Designing a minibinder against an OsmC family protein

The target was an OsmC family protein from Metabacillus fastidiosus.

Target sequence: MEFTMKKEGGYTTDFSYGRIDISGDGENGFKPVDLFVASIAVCSGGMLRKIFDKMRIDITDLHVAAEGERNMEEAGRFEKINIHFRITGKDLNTEKVEKAMALSRKNCSMTQSIIGNIEVAETYEIISE

Starting binder sequence: GPIKERVIEAMREEARRAGNRWAQDLADDLAEIIEEDPDYDDEDALEDMLDLFFDLYDEAQDQ

The predicted pose of the binder on its target:
């Protein structure tokens, strides 16, 4: 990947899907900290969605909320990322959902890449239809 | 049933051939799910679980 400096702030590059602007100021592009958390959250959600499909857990929606906890005394490094799944479906089996979440965590490359330095805490709630 | 046993053995044989612990753990995790839940006595459901094993295994090798 190669990034071009922008005069007003931040950097830009072309990914295969499209151009992205990245800037710590949040005015000239997406903030690096937001992209970092987003990559963990969406990787986790995408993996869980795939596993639900193959395990025949019939969801109608999977909402992903994520936030990071940073240590401002240690250069603002992430110490913890909290991910909350809102899982919508009819008559979902809680035990199967929990097994799917455990399997997803073990197979999520983004989560596994940061375990040991950043705690990843996953919680969920089932929304009955 | 014999189809359930074949699916479990297929995953475990591939994991042994690959020779890596992650693939063996994946096969064991899926085998446990399949063995504990009668929903996976159905042949189509078993095929989806076998497909899941190879999807995750291939993604790890190709990424």
């Amino acid at each position: 990947m190669e990034f071009t400096m922008k005069k007003e702030g931040g950097y830009t590059t072309d990914f295969s899907y499209g151009r992205i602007d990245i800037s710590g100021d949040g005015e000239n592009g997406f903030k690096p900290v937001d992209l970092f958390v987003a990559s963990i959250a969406v990787c986790s959600g995408g993996m869980l969605r795939k596993i639900f499909d193959k395990m025949r857990i019939d969801i109608t929606d999977l909402h992903v909320a994520a936030e990071g906890e940073r240590n401002m005394e240690e250069a603002g490094r992430f110490e913890k990322i909290n991910i909350h799944f809102r899982i919508t479906g009819k008559d979902l089996n809680t035990e199967k959902v929990e097994k799917a979440m455990a399997l997803s965590r073990k197979n999520c490359s983004m989560t596994q890449s940061i375990i040991g330095n950043i705690e990843v805490a996953e919680t969920y709630e089932i929304i009955s239809e | 049933g014999p189809i359930k046993e074949r699916v479990i053995e297929a995953m475990r044989e591939e994991a042994r051939r690959a020779g890596n612990r992650w693939a063996q753990d994946l096969a064991d995790d899926l085998a446990e799910i399949i063995e504990e839940d009668p929903d996976y006595d159905d042949e189509d459901a078993l095929e989806d679980m076998l497909d899941l094993f190879f999807d995750l295994y291939d993604e790890a090798q190709d990424q």

All the structures and binding changes described here were predicted by computation, and none was observed experimentally.

Round 1 tried D51E in helix 3 of the starting binder, the initial reference, where D51 just grazed the target's K54. The binder bearing D51E was predicted to engage the target about as tightly as the reference. The longer glutamate formed a salt bridge with K54, but an exposed ion pair competes with water, which may be why it added so little.

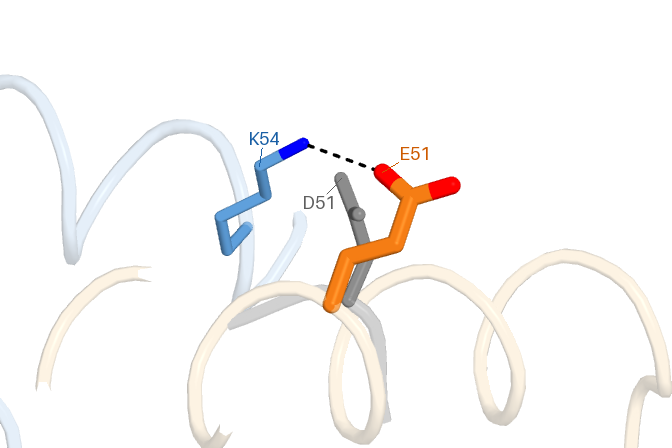
D51E beside target K54, with the old side chain gray, the new one orange and the target's residues blue. The close-ups each come from a single predicted structure, whose polar contacts are dashed; the text follows the consensus of the predictions, so the two can differ.

Round 2 combined W22F+D51E. W22, in helix 2, lay against the target's N107 and hydrogen-bonded to it, while D51 was again at the fringe of K54. Predicted affinity stayed essentially flat. F22 kept the packing but could not make the hydrogen bond, and E51 again paired with K54. A loss and a gain might have cancelled, or neither might have mattered much.

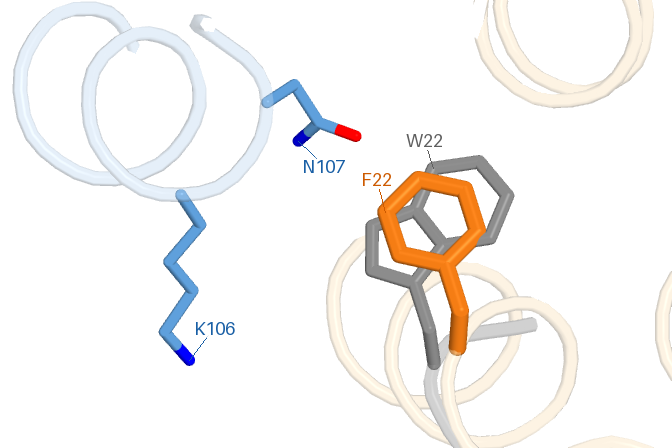
W22F with target K106 and N107.

Round 3 took W22F alone, removing the indole that bonded to the target's N107. According to the prediction, this made the binder no better or worse at holding the target. The phenyl ring still rested on N107, so the tryptophan's hydrogen bond seemed dispensable. The starting design remained the reference.

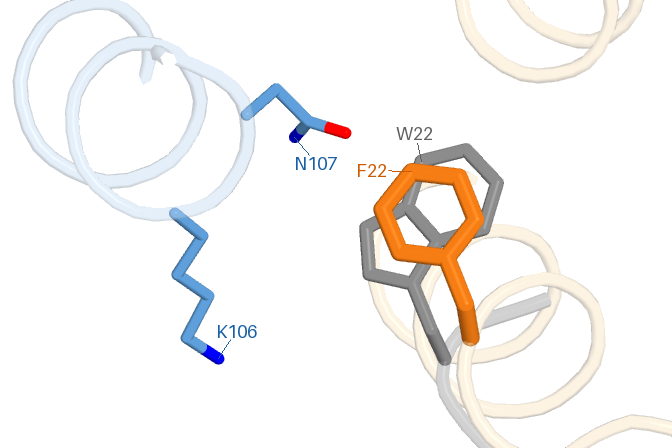
W22F on its own, near target K106 and N107.

Round 4 made I33V in helix 2, where the isoleucine sat against the target's M55. This binder was predicted to engage the target less tightly than the reference, and was set aside. Valine, one carbon shorter, only brushed target M55 and L103, suggesting that this hydrophobic patch needed the isoleucine's full reach.

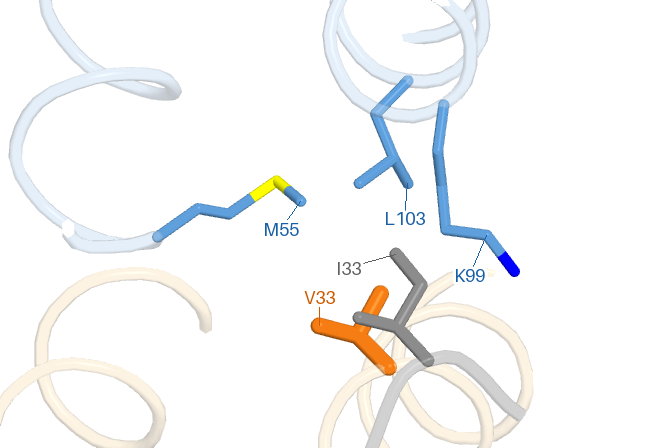
I33V with target M55, K99 and L103.

Round 5 tested W22Q, exchanging the ring that packed and bonded against target N107 for a flexible amide. Computed affinity went up, and this design became the reference. Q22 made only light contact with target K106 and N107, so the contacts did not explain the gain. Possibly this polar edge suited a hydrophilic side chain better than either aromatic ring.

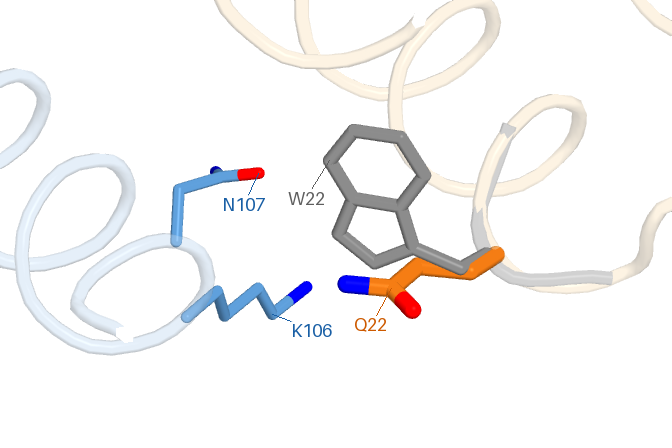
W22Q with target K106 and N107.

Round 6 introduced D42M+L56F. The binder's loop residue D42 skimmed target R56, and its L56, in helix 3, lay against target M47 and N107. The prediction had the pair making the binder far worse at holding the target. M42 found no lasting contact, while F56 kept the leucine's partners and added target I51. The binder's D44 gained a salt bridge to R56, but its Y40 lost packing against target M55 and K96 and a hydrogen bond to K96. The bulkier ring may have shifted the binder, though the loop replacement could equally have unsettled nearby Y40.

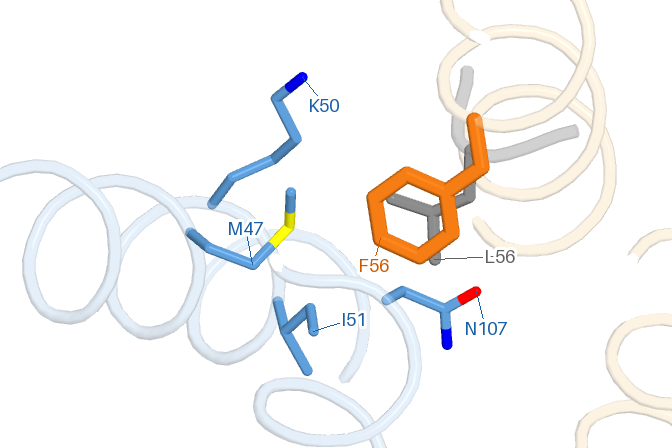
L56F among target M47, K50, I51 and N107.

Round 7 tried I33Q, again at the side chain covering target M55. The resulting binder was expected to engage the target far less tightly than the reference. Q33 still lay against M55, but Y40 lost the same contacts as in round 6. A polar amide was probably a poor partner for methionine, and together with the valine result this pointed to a need for both size and hydrophobicity.

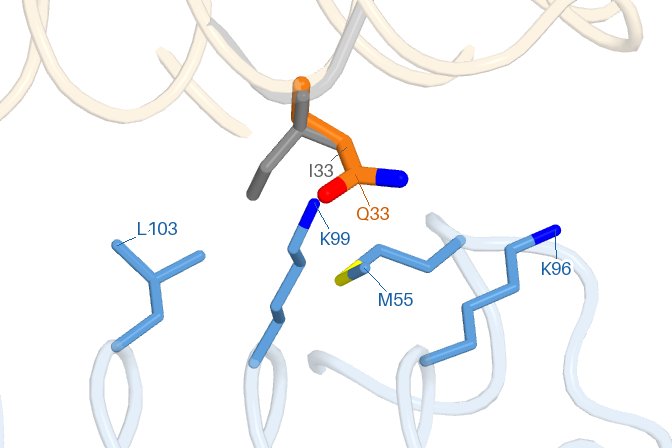
I33Q with target M55, K96, K99 and L103.

Round 8 made A45E in helix 3, where the alanine rested against target R56. Predicted affinity fell. E45 touched the arginine without forming a salt bridge, and the binder's D39 lost its bridge to target K96. Another negative charge in an already acidic stretch may have disturbed the adjoining loop.

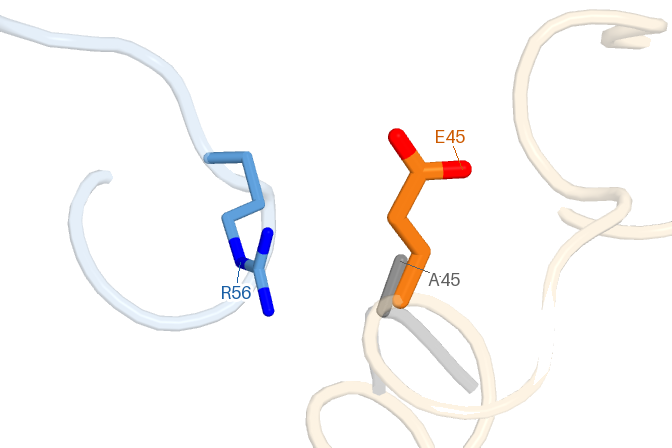
A45E beside target R56.

Round 9 paired D25Y+I33V, both in helix 2. D25 had no persistent partner on the target, whereas I33 covered target M55. In the prediction, these replacements left the binder far worse at holding the target. Y25 made no steady contact either, V33 still met M55, and Y40 lost its hydrogen bond to target K96. Valine had already been unfavorable alone and probably contributed, but the contacts did not account for so large a drop.

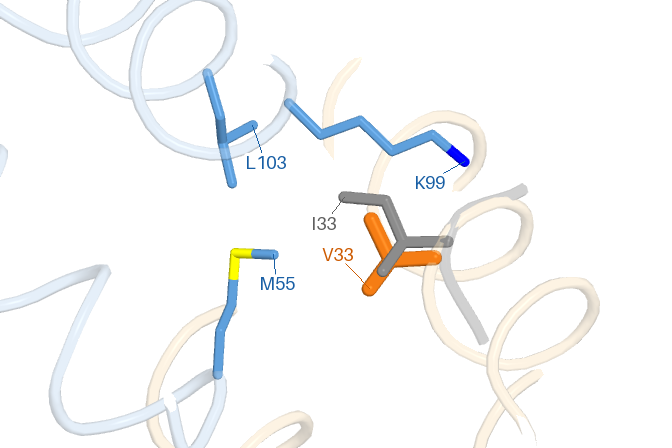
I33V near target M55, K99 and L103.

Round 10 brought in Q22N+L52Y. Q22 lightly touched target K106 and N107, and L52, in helix 3, nestled against target I51 and K54. The binder bearing both was predicted to engage the target far less tightly. It could not be placed reliably, so there were no new contacts to read. Crowding by the tyrosine was plausible, but the shorter amide at 22 could not be excluded.

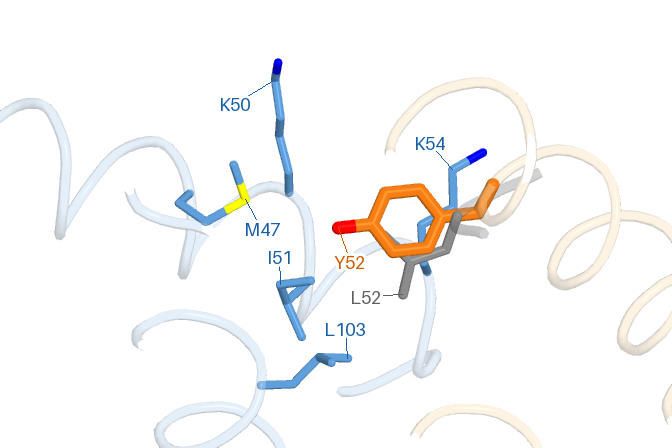
L52Y with target M47, K50, I51, K54 and L103.

Round 11 tested D48S+L56I in helix 3. D48 lay against target K54 and formed a salt bridge with R56, while the binder's L56 contacted target M47 and N107. Computed affinity rose, and both replacements joined W22Q in the new reference. S48 gave up the bridge but stayed against K54 and hydrogen-bonded to its backbone, and I56 kept the leucine's partners. Elsewhere, the binder's D55 took over a salt bridge to K54 from D51, Q63 gained a hydrogen bond to target S109, and Y40 lost its bond to K96. A small hydroxyl reaching the backbone may have seated the helix better, or isoleucine may have fitted more snugly; neither was tested alone.

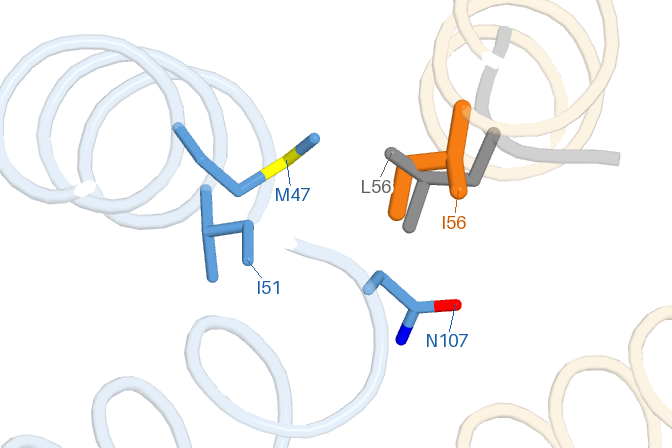
L56I with target M47, I51 and N107.

Round 12 combined D29G+I33T in helix 2, where D29 formed a salt bridge with target K106 and I33 leaned on target M55. According to the prediction, the binder became far worse at holding the target. G29 had no stable contact, and T33 only grazed target M55 and K99. The lost ion pair, glycine's tendency to loosen a helix and a smaller, more polar residue at 33 could all have contributed.

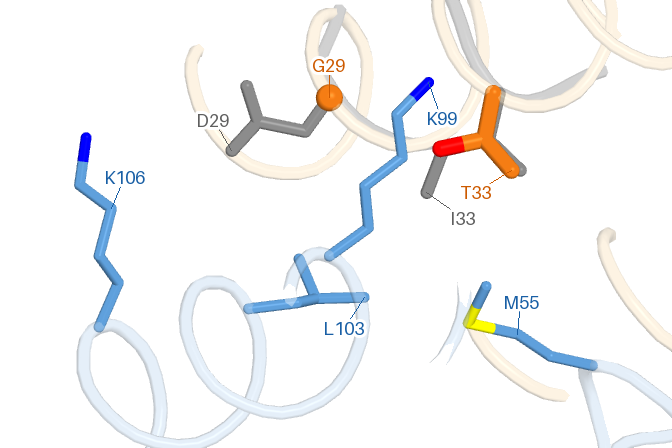
I33T and D29G with target M55, K99, L103 and K106.

Round 13 made two loop replacements, D42H+E59D. D42 was in marginal contact with target R56, and E59 paired with target K50. This binder was predicted to engage the target about as tightly as the reference, which was kept. H42 had no regular partner, D59 preserved the salt bridge, and Y40 regained its hydrogen bond to K96. Apparently either acid could serve at 59, and that Y40 bond was not decisive.

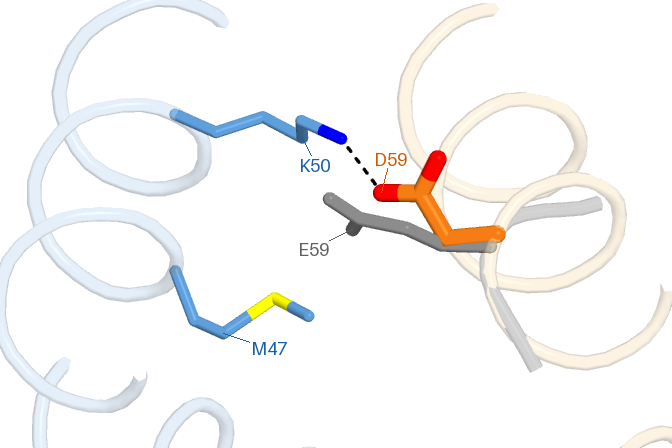
E59D with target M47 and K50.

Round 14 tried L30D+E59K. L30, in helix 2, rested on target L103, and E59 supplied the charge opposite target K50. Predicted affinity dropped sharply, and no dependable binding arrangement emerged. Putting a carboxylate against a leucine and a lysine against a lysine could each have been costly, but their effects were not separated.

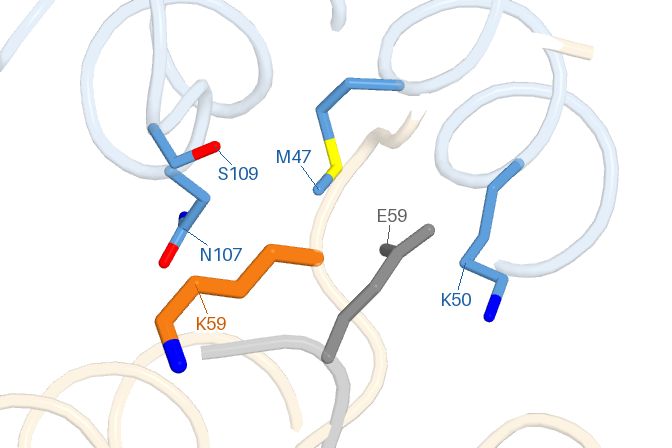
E59K with target M47, K50, N107 and S109.

Round 15 tested D29Y, replacing the aspartate that paired with target K106. The prediction made this binder worse at holding the target, so it was not kept. Y29 hydrogen-bonded to the backbone of target K99 and lay against L103. The binder's I33 picked up K99, its I56 traded M47 for L103, and its L52 lost contact with K50. The new contacts seemingly did not repay the missing salt bridge and the shifted packing of helix 3.

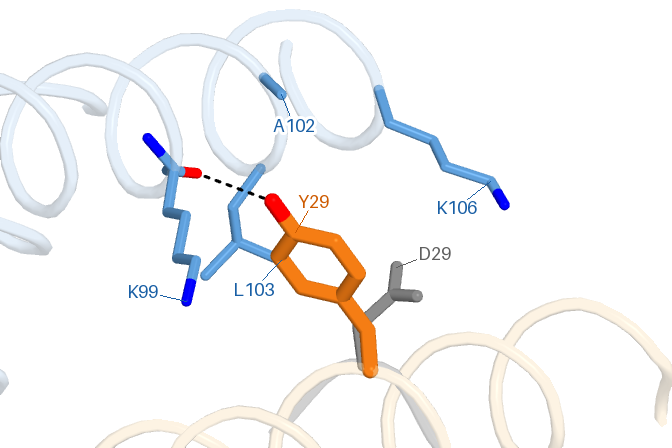
D29Y with target K99, A102, L103 and K106.

Round 16 joined D51E+Y57L in helix 3. D51 now lay against target K54 without a salt bridge, and Y57 had no consistent target contact. The binder bearing the pair was predicted to engage the target more tightly, and became the reference. E51 kept the packing and added a bridge to K54, while L57 stayed off the target. The binder's D39 gained packing against K96, and its L52 lost contact with K50. Since D51E had been neutral in the starting design, either the bridge mattered more in this background or Y57L helped indirectly, perhaps through the binder's own fold.

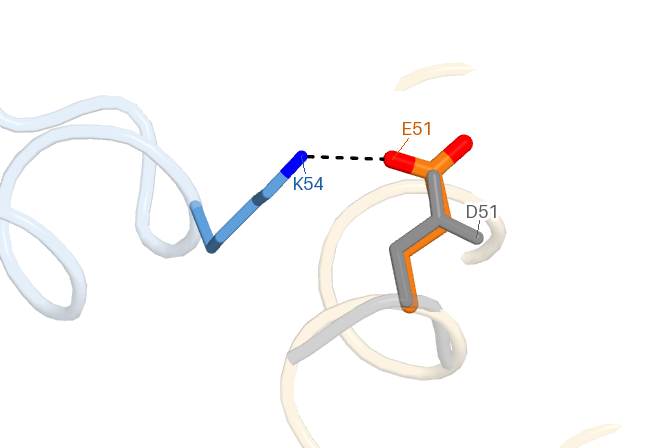
D51E beside target K54.

That design, carrying W22Q+D48S+D51E+L56I+Y57L, was the best of the run. It was predicted to bind far better than the start, with a confidently modelled interface in which Q22 now hydrogen-bonded to target N107.

Final binder sequence: GPIKERVIEAMREEARRAGNRQAQDLADDLAEIIEEDPDYDDEDALESMLELFFDILDEAQDQ

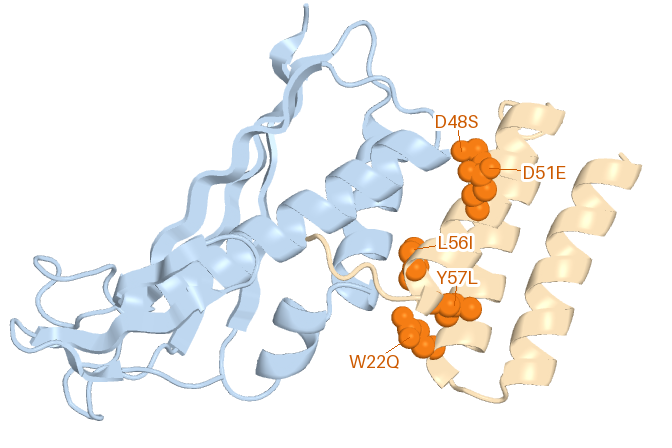
The final complex, with the target pale blue, the binder pale orange and the side chains that differ from the start as orange spheres.

The predictions favored a hydrophobic center ringed by acidic and polar residues. The binder's I33, M49 and Y40 covered target M55, L30 met L103, L52 met I51 and K54, and I56 met M47, I51 and N107. The evidence was clearest for isoleucine at 33, where smaller or polar side chains always fared worse. Around this center, the favored design set D29 against target K106, E36 against K99, D37 and D39 against K96, and E51 against K54, with glutamine at 22 and a small serine at 48 reaching the K54 backbone. The predictions argued against tyrosine at 29 and glutamate at 45 and, less directly because these came in pairs, against aromatic rings at 52 or 56, a charge at 30, glycine at 29 and lysine at 59.